Sequence changes in a nanobody modelled against ThiS

The starting design was a 124-residue nanobody placed against ThiS, a bacterial sulfur carrier protein. All structures were computed, and each change was judged from the predicted interface, with nothing measured. Numbering runs sequentially along each chain and follows no antibody scheme.

Target: MQLTVNGQMQLCNDDTTLLEYLQGNGVDVKAVVVELNRIVVKADDFGTTVLTDGNVLEILQFVGGG

Starting design: QVQLVESGGGLVQAGGSLTLSCVASGRTFSVKAMGWFRQAPGKEREFVAAIITKYDFTNYADSVKGRFTISRDDAKNTVYLQMNSLKPEETAVYYCAAILSPEVSGDAGDWDYWGQGTQVTVSS

Backbone model:
């Protein structure tokens, strides 16, 4: 399936949860704000939120681990 | 276009406190975070603190953790920097900045809009 993540097209396996997506991309799930189609998803809901084709994610986080 | 206006700078004794304010105007709905940088004479701008807009999600430079607090008032499009226990080496021009990227870095070069700066002078 196809997603838009931070304005960029991404391909993702079907039946992927938001938690699986974030962890698979190295995102620290304790230090992030996620909007799915412009609606905040609470961290407790990451594991039960199933992504679908055409979903738009905004992943807001502090970066610069250098 | 986003305009940023800082206020609250001035002269303060070492160990003292000061609150900086930054008012954002214009197309502020696109701003993902606001923050503060500072620049001492002859040095590069360095990251101080940032807050992700709408979410009270904050980050601080190690040198200011526990002494500085960033906060926001969304109704006023205003971000505050409360500075406590100020040290003479924190004398600098403090800049408010705004970033449009959801990946919010401490690198000044990644920030999109800047205020004119406010001078903070900490006397010994």
């Amino acid at each position: 399936m196809q997603l838009t993540v931070n304005g960029q097209m991404q391909l993702c396996n079907d039946d992927t949860t938001l938690l699986e997506y974030l962890q698979g991309n190295g995102v620290d799930v304790k230090a992030v704000v996620v909007e799915l189609n412009r609606i905040v998803v609470k961290a407790d809901d990451f594991g039960t939120t199933v992504l679908t084709d055409g979903n738009v994610l905004e992943i807001l986080q502090f970066v610069g681990g250098g | 276009q986003v305009q940023l206006v800082e206020s609250g700078g001035g002269l303060v004794q070492a160990g003292g406190s000061l609150t900086l304010s930054c008012v954002a105007s214009g197309r502020t709905f696109s701003v993902k975070a606001m923050g503060w940088f500072r620049q001492a004479p002859g040095k590069e701008r360095e990251f101080v603190a940032a807050i992700i807009t709408k979410y009270d999600f904050t980050n601080y430079a190690d040198s200011v953790k526990g002494r500085f607090t960033i906060s926001r008032d969304d109704a006023k499009n205003t971000v505050y920097l409360q500075m406590n226990s100020l040290k003479p080496e924190e004398t600098a021009v403090y800049y408010c900045a705004a970033i449009l990227s959801p990946e919010v870095s401490g690198d000044a070069g990644d920030w999109d809009y800047w205020g004119q700066g406010t001078q903070v002078t900490v006397s010994s």

In the binder's CDR2, Ala50, Ile52, Phe57 and Asn59 surrounded target Phe62, while Tyr55 lay on target Val33 and Val40 and hydrogen-bonded to target Glu35. CDR3 ran along a target strand, Pro102 and Val104 both making backbone hydrogen bonds to its Gln61, and Val104 also to its Val63. Lys32 of CDR1 rested on target Leu60. Each candidate was made from, and compared with, the best design so far, called the parent.

The first candidate, Ile52→Leu with Lys54→Arg, left computed binding about the same, and neither change was kept. Arg54 formed a salt bridge with target Glu35, which the lysine had only grazed. Leu52 held target Phe62 but lost isoleucine's contacts with Leu60 and Gln61, so gain and loss may have cancelled.

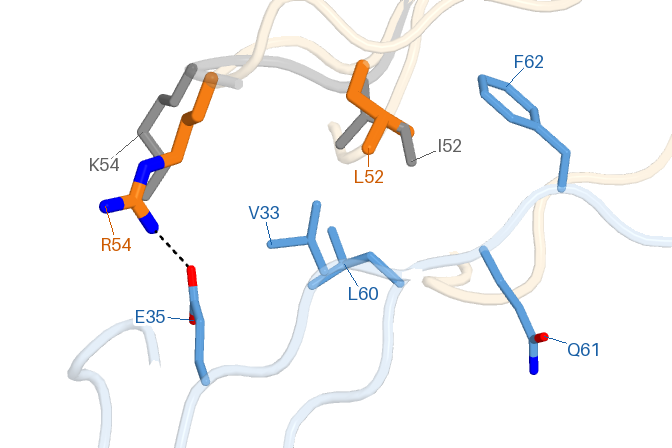
Ile52→Leu and Lys54→Arg, with old side chains in gray, new ones in orange, and target residues including Glu35 and Phe62 in blue. Throughout, dashed lines are the polar contacts of just the one model drawn; the text goes by what most predictions agree on, which may be fewer bonds.

Lys32→Arg with Gly106→Arg also made little predicted difference and was set aside. Position 32 traded packing on target Leu60 for a salt bridge with target Glu58, position 106 stayed peripheral, and binder Ile52 lost target Gln61.

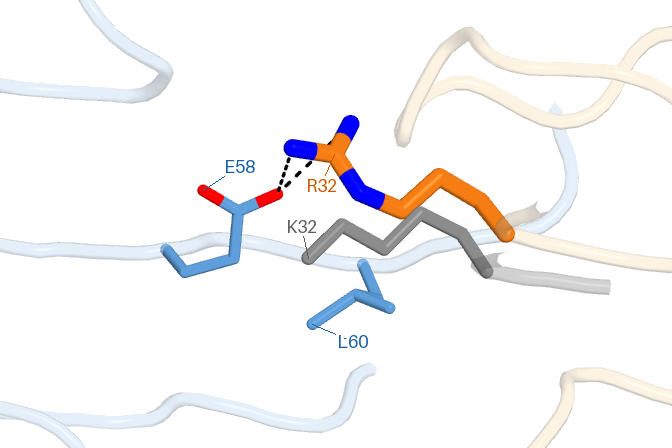
Lys32→Arg beside target Glu58 and Leu60.

Ile52→Leu with Ser105→Asn was predicted to bind worse, and the complex could not be placed reliably. Since Leu52 had been tolerated earlier, suspicion fell on Asn105, although the serine's faint contact with target Val63 offered no explanation.

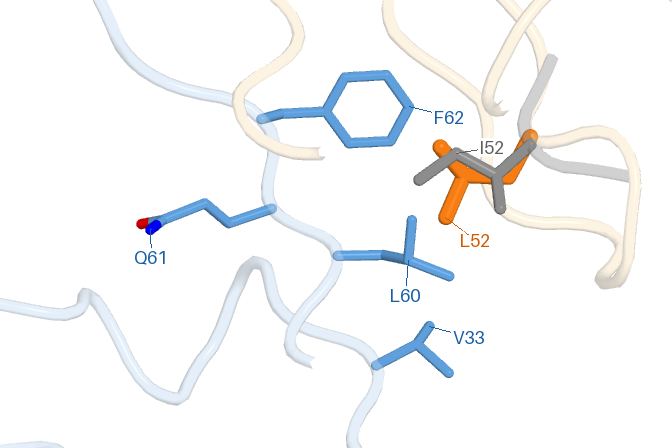
Ile52→Leu near target Leu60, Gln61 and Phe62.

With Phe57→Leu, Asn59→Asp and Gly106→Lys, computed binding went up, and this candidate became the parent. The smaller Leu57 kept target Val32 and Phe62 but gave up Ala31 and Val33. Asp59 lay against target Phe62 as asparagine had, and Lys106 merely brushed the target's C-terminal tail. These contacts did not explain the gain.

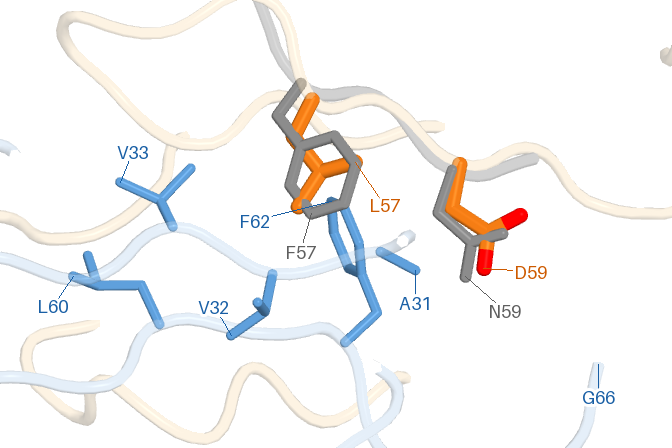
Phe57→Leu and Asn59→Asp with target Ala31, Val32, Val33 and Phe62.

Ile52→Val with Thr58→Trp was expected to help, and both were carried forward. Val52 retained target Phe62 but no longer reached Leu60 or Gln61, and Trp58, like threonine, scarcely met the target. Elsewhere, binder Lys32 came off target Leu60, while Lys106 gained a backbone hydrogen bond with target Val63. The longer backbone pairing may account for the benefit.

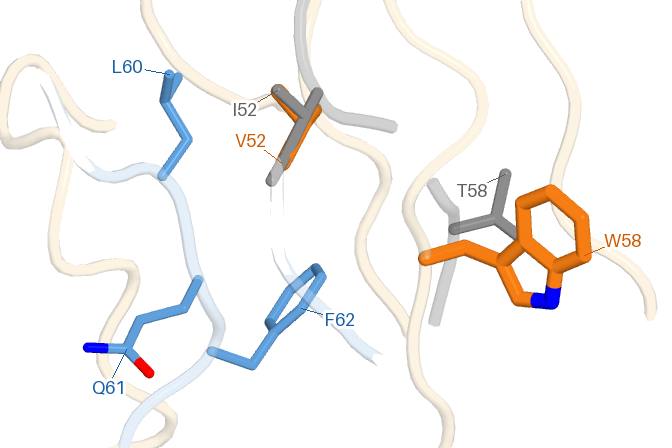
Ile52→Val and Thr58→Trp with target Leu60, Gln61 and Phe62.

Asp59→Ser with Val104→Tyr sent computed binding sharply down, leaving no dependable model of the complex. Both original residues had touched target Phe62. A bulky tyrosine may not fit where valine paired with the target strand, though the serine could also have contributed.

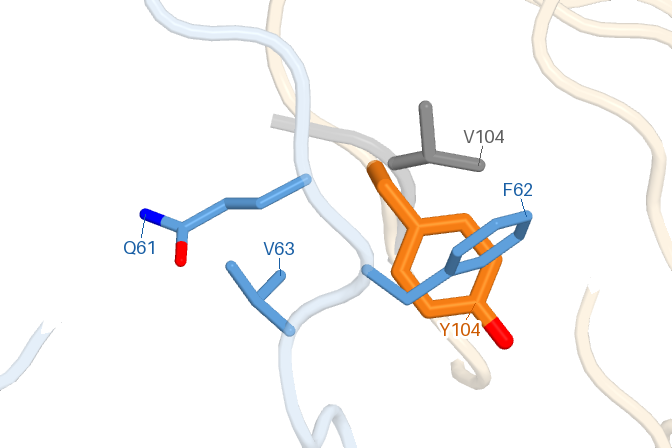
Val104→Tyr laid onto the parent's pose, beside target Gln61, Phe62 and Val63.

The candidate carrying Pro102→Ile and Ser105→Tyr was predicted to bind far worse, and its placement was uncertain. Pro102 had nestled against target Asn6, Glu58 and Leu60, whereas Ser105 was marginal. Proline restricts the backbone, so its removal may have loosened CDR3 where it joins the strand.

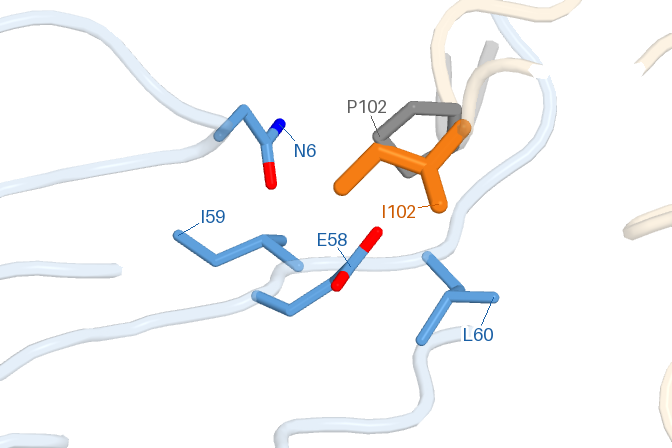
Pro102→Ile laid onto the parent's pose, near target Asn6, Glu58 and Leu60.

Together, Pro102→Thr, Val104→Leu and Asp107→Tyr were expected to hurt badly. Thr102 kept only target Leu60, losing Asn6, Glu58 and the backbone bond to Gln61, and the parent's salt bridge from Lys32 to target Glu58 disappeared. Leu104 preserved its backbone bonds and Tyr107 newly reached target Gly64, which suggested that the damage centred on position 102.

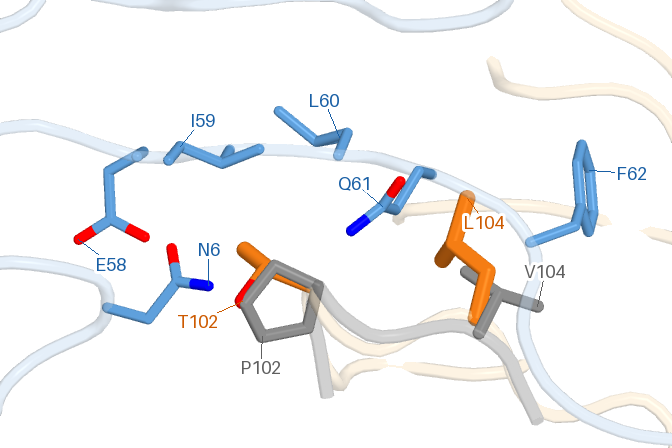
Pro102→Thr and Val104→Leu with target Asn6 and Glu58 through Phe62.

Computed binding fell steeply with Ala50→Asn and Asp59→Ser, and no trustworthy arrangement emerged. Both positions had bordered target Phe62, whose ring may suit a small methyl group better than a larger, polar amide. However, Ser59 had now appeared in two poor candidates and was equally suspect.

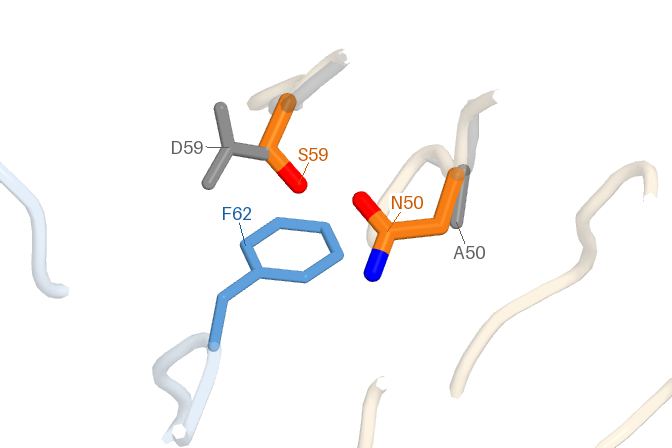
Ala50→Asn and Asp59→Ser laid onto the parent's pose, around target Phe62.

Val52→Leu with Glu103→Thr was predicted to bind better and became the parent. The longer Leu52 reached target Leu60 as well as Phe62, while Thr103 stayed on target Val63 and added a hydrogen bond to target Asn6. Binder Lys54 also gained a salt bridge with target Glu35, and Tyr55 gained contact with target Leu60. Fuller hydrophobic cover and the new polar bonds could both have helped.

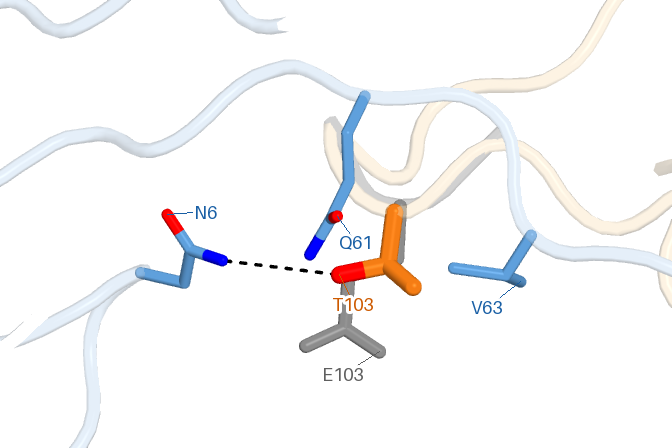
Glu103→Thr with target Asn6, Gln61 and Val63.

Tyr55→Leu with Thr103→Ile greatly lowered computed binding, and the binder's position became unclear. Tyr55 had covered target Val33, Val40 and Leu60 while bonding to Glu35. Neither aliphatic replacement could supply the side-chain hydrogen bonds to target Glu35 and Asn6, a plausible cause.

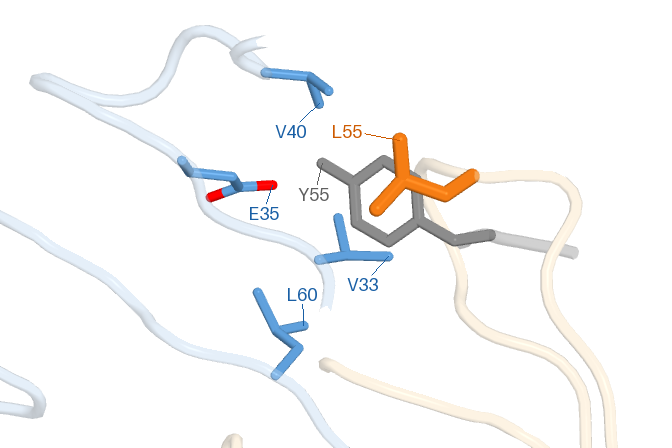
Tyr55→Leu among target Val33, Glu35, Val40 and Leu60.

Tyr55→Asp, Val104→Thr and Lys106→Arg gave a candidate predicted to bind much worse, with no reliable placement. Aspartate would put a negative charge near target Glu35, and threonine a hydroxyl near target Phe62, both probably unfavorable. Lys106 had bonded through its backbone, which arginine could in principle also do.

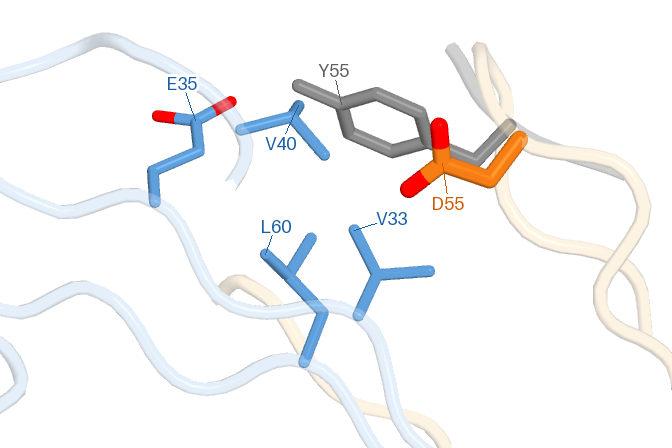
Tyr55→Asp laid onto the parent's pose, near target Val33, Glu35 and Val40.

Leu57→Phe, Trp58→Thr and Asp59→Asn, all returns to starting residues, were expected to hurt greatly. Their own contacts were unchanged, with position 57 on target Ala31, Val32, Val33 and Phe62 in both designs, but binder Tyr55 lost target Leu60. The larger phenylalanine may have shifted the loop, though the contacts hardly explained so large a drop.

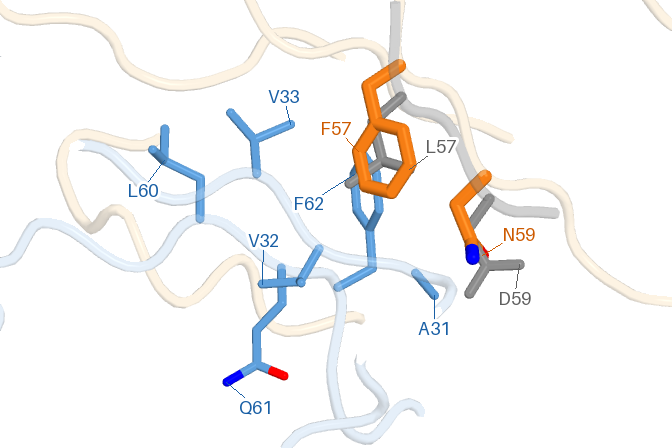
Leu57→Phe and Asp59→Asn with target Ala31, Val32, Val33 and Phe62.

After Lys54→Tyr, Leu57→Met and Pro102→Leu, computed binding dropped far below the parent's, and the complex was poorly defined. Tyrosine could not keep the salt bridge to target Glu35, and the proline was again missing. Either might have been responsible, as might a more flexible methionine beside target Val32.

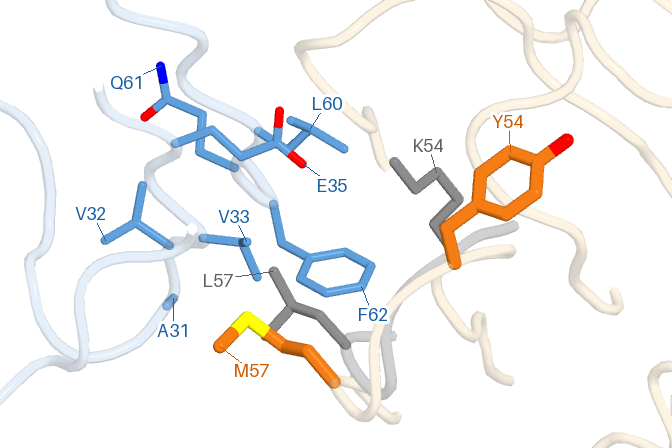
Leu57→Met and Lys54→Tyr with target Val32, Val33, Glu35 and Phe62.

The combination of Lys32→Arg, Leu57→Ile and Pro102→Tyr was predicted to bind far worse and could not be positioned with confidence. Arg32 had been tolerated before and Ile57 was a conservative change, so a large ring in proline's place against target Asn6 and Leu60 seemed the likeliest cause.

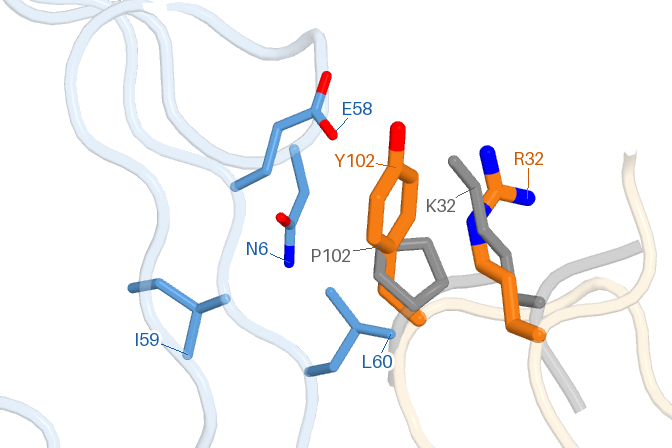
Pro102→Tyr and Lys32→Arg near target Asn6, Glu58 and Leu60.

Tyr55→Phe, Val104→Met and Ser105→Met were expected to hurt severely, and the modelled geometry was unreliable. Phenylalanine keeps the ring but lacks the hydroxyl for bonding to target Glu35. That loss could not be separated from the effects of the methionines, one replacing compact valine on target Phe62.

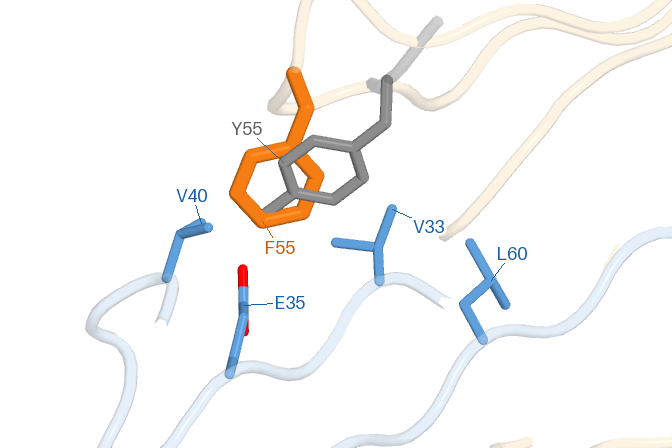
Tyr55→Phe among target Val33, Glu35, Val40 and Leu60.

Ile51→Trp, Leu52→Val and Pro102→Val brought a large fall in computed binding. Trp51, at an already marginal position, made no lasting contact, and Val52 lost target Leu60. Val102 kept the backbone bond to target Gln61 but lost target Glu58. The salt bridges from binder Lys32 and Lys54 vanished too, suggesting a broadly loosened interface.

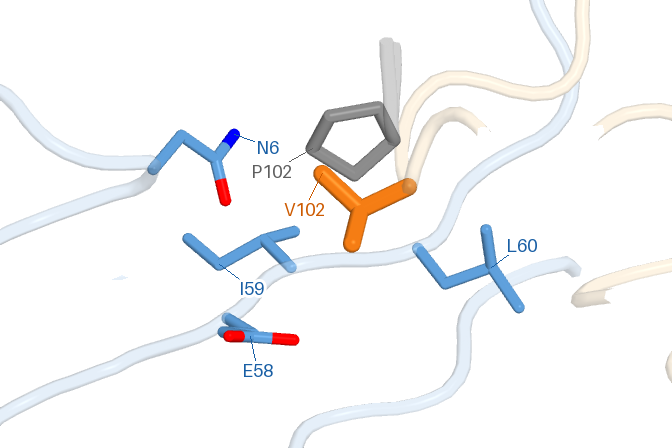
Pro102→Val near target Asn6, Glu58 and Leu60.

With Tyr55→Asp and Leu57→Asn, the nanobody was predicted to bind much worse, and no credible complex resulted. Short polar side chains probably could not cover the hydrophobic surface around target Val32, Val33, Val40 and Phe62, and Asp55 may also have repelled target Glu35.

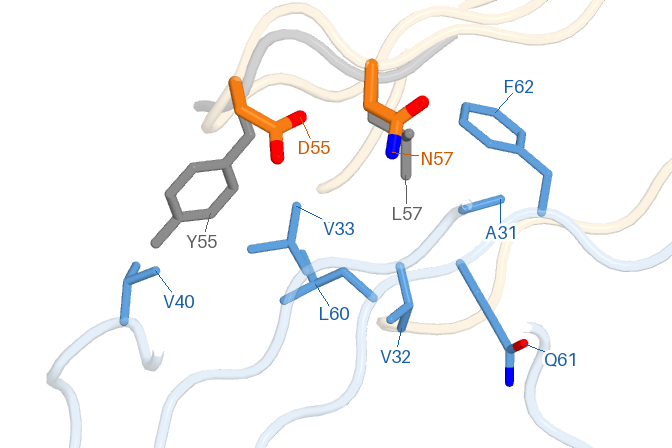
Tyr55→Asp and Leu57→Asn laid onto the parent's pose, with target Val32, Val33, Val40 and Phe62.

The best design overall came from Val52→Leu with Glu103→Thr. It had a confidently modelled interface and was predicted to bind far better than the start, from which it differed by Ile52→Leu, Phe57→Leu, Thr58→Trp, Asn59→Asp, Glu103→Thr and Gly106→Lys.

Final design: QVQLVESGGGLVQAGGSLTLSCVASGRTFSVKAMGWFRQAPGKEREFVAAILTKYDLWDYADSVKGRFTISRDDAKNTVYLQMNSLKPEETAVYYCAAILSPTVSKDAGDWDYWGQGTQVTVSS

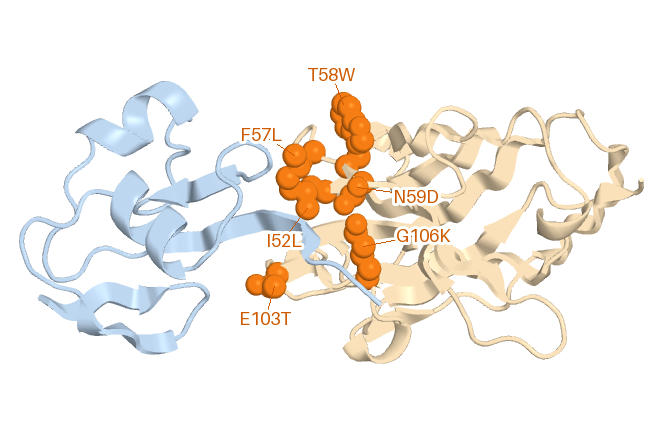
The final complex, with the target in pale blue, the binder in pale orange, and side chains that differ from the start as orange spheres.

The predictions favor a binder that pairs its CDR3 backbone with target Gln61 and Val63 and covers the hydrophobic surface around target Val33, Leu60 and Phe62. In CDR3, that means rigid Pro102, compact Val104, a backbone bond from position 106, and a small polar Thr103 facing target Asn6. In CDR2, it means small Ala50, aliphatic Leu52, the Leu57, Trp58 and Asp59 set, and Tyr55 for both packing and hydrogen bonding. Binder Lys32 and Lys54 complement target Glu58 and Glu35, although early candidates with arginine there showed no net gain. The predictions argue against replacing Pro102 or Tyr55, enlarging Val104, placing polar side chains at 50 or 57, or using serine at 59. Because every candidate combined changes, these preferences for individual positions remain inferences.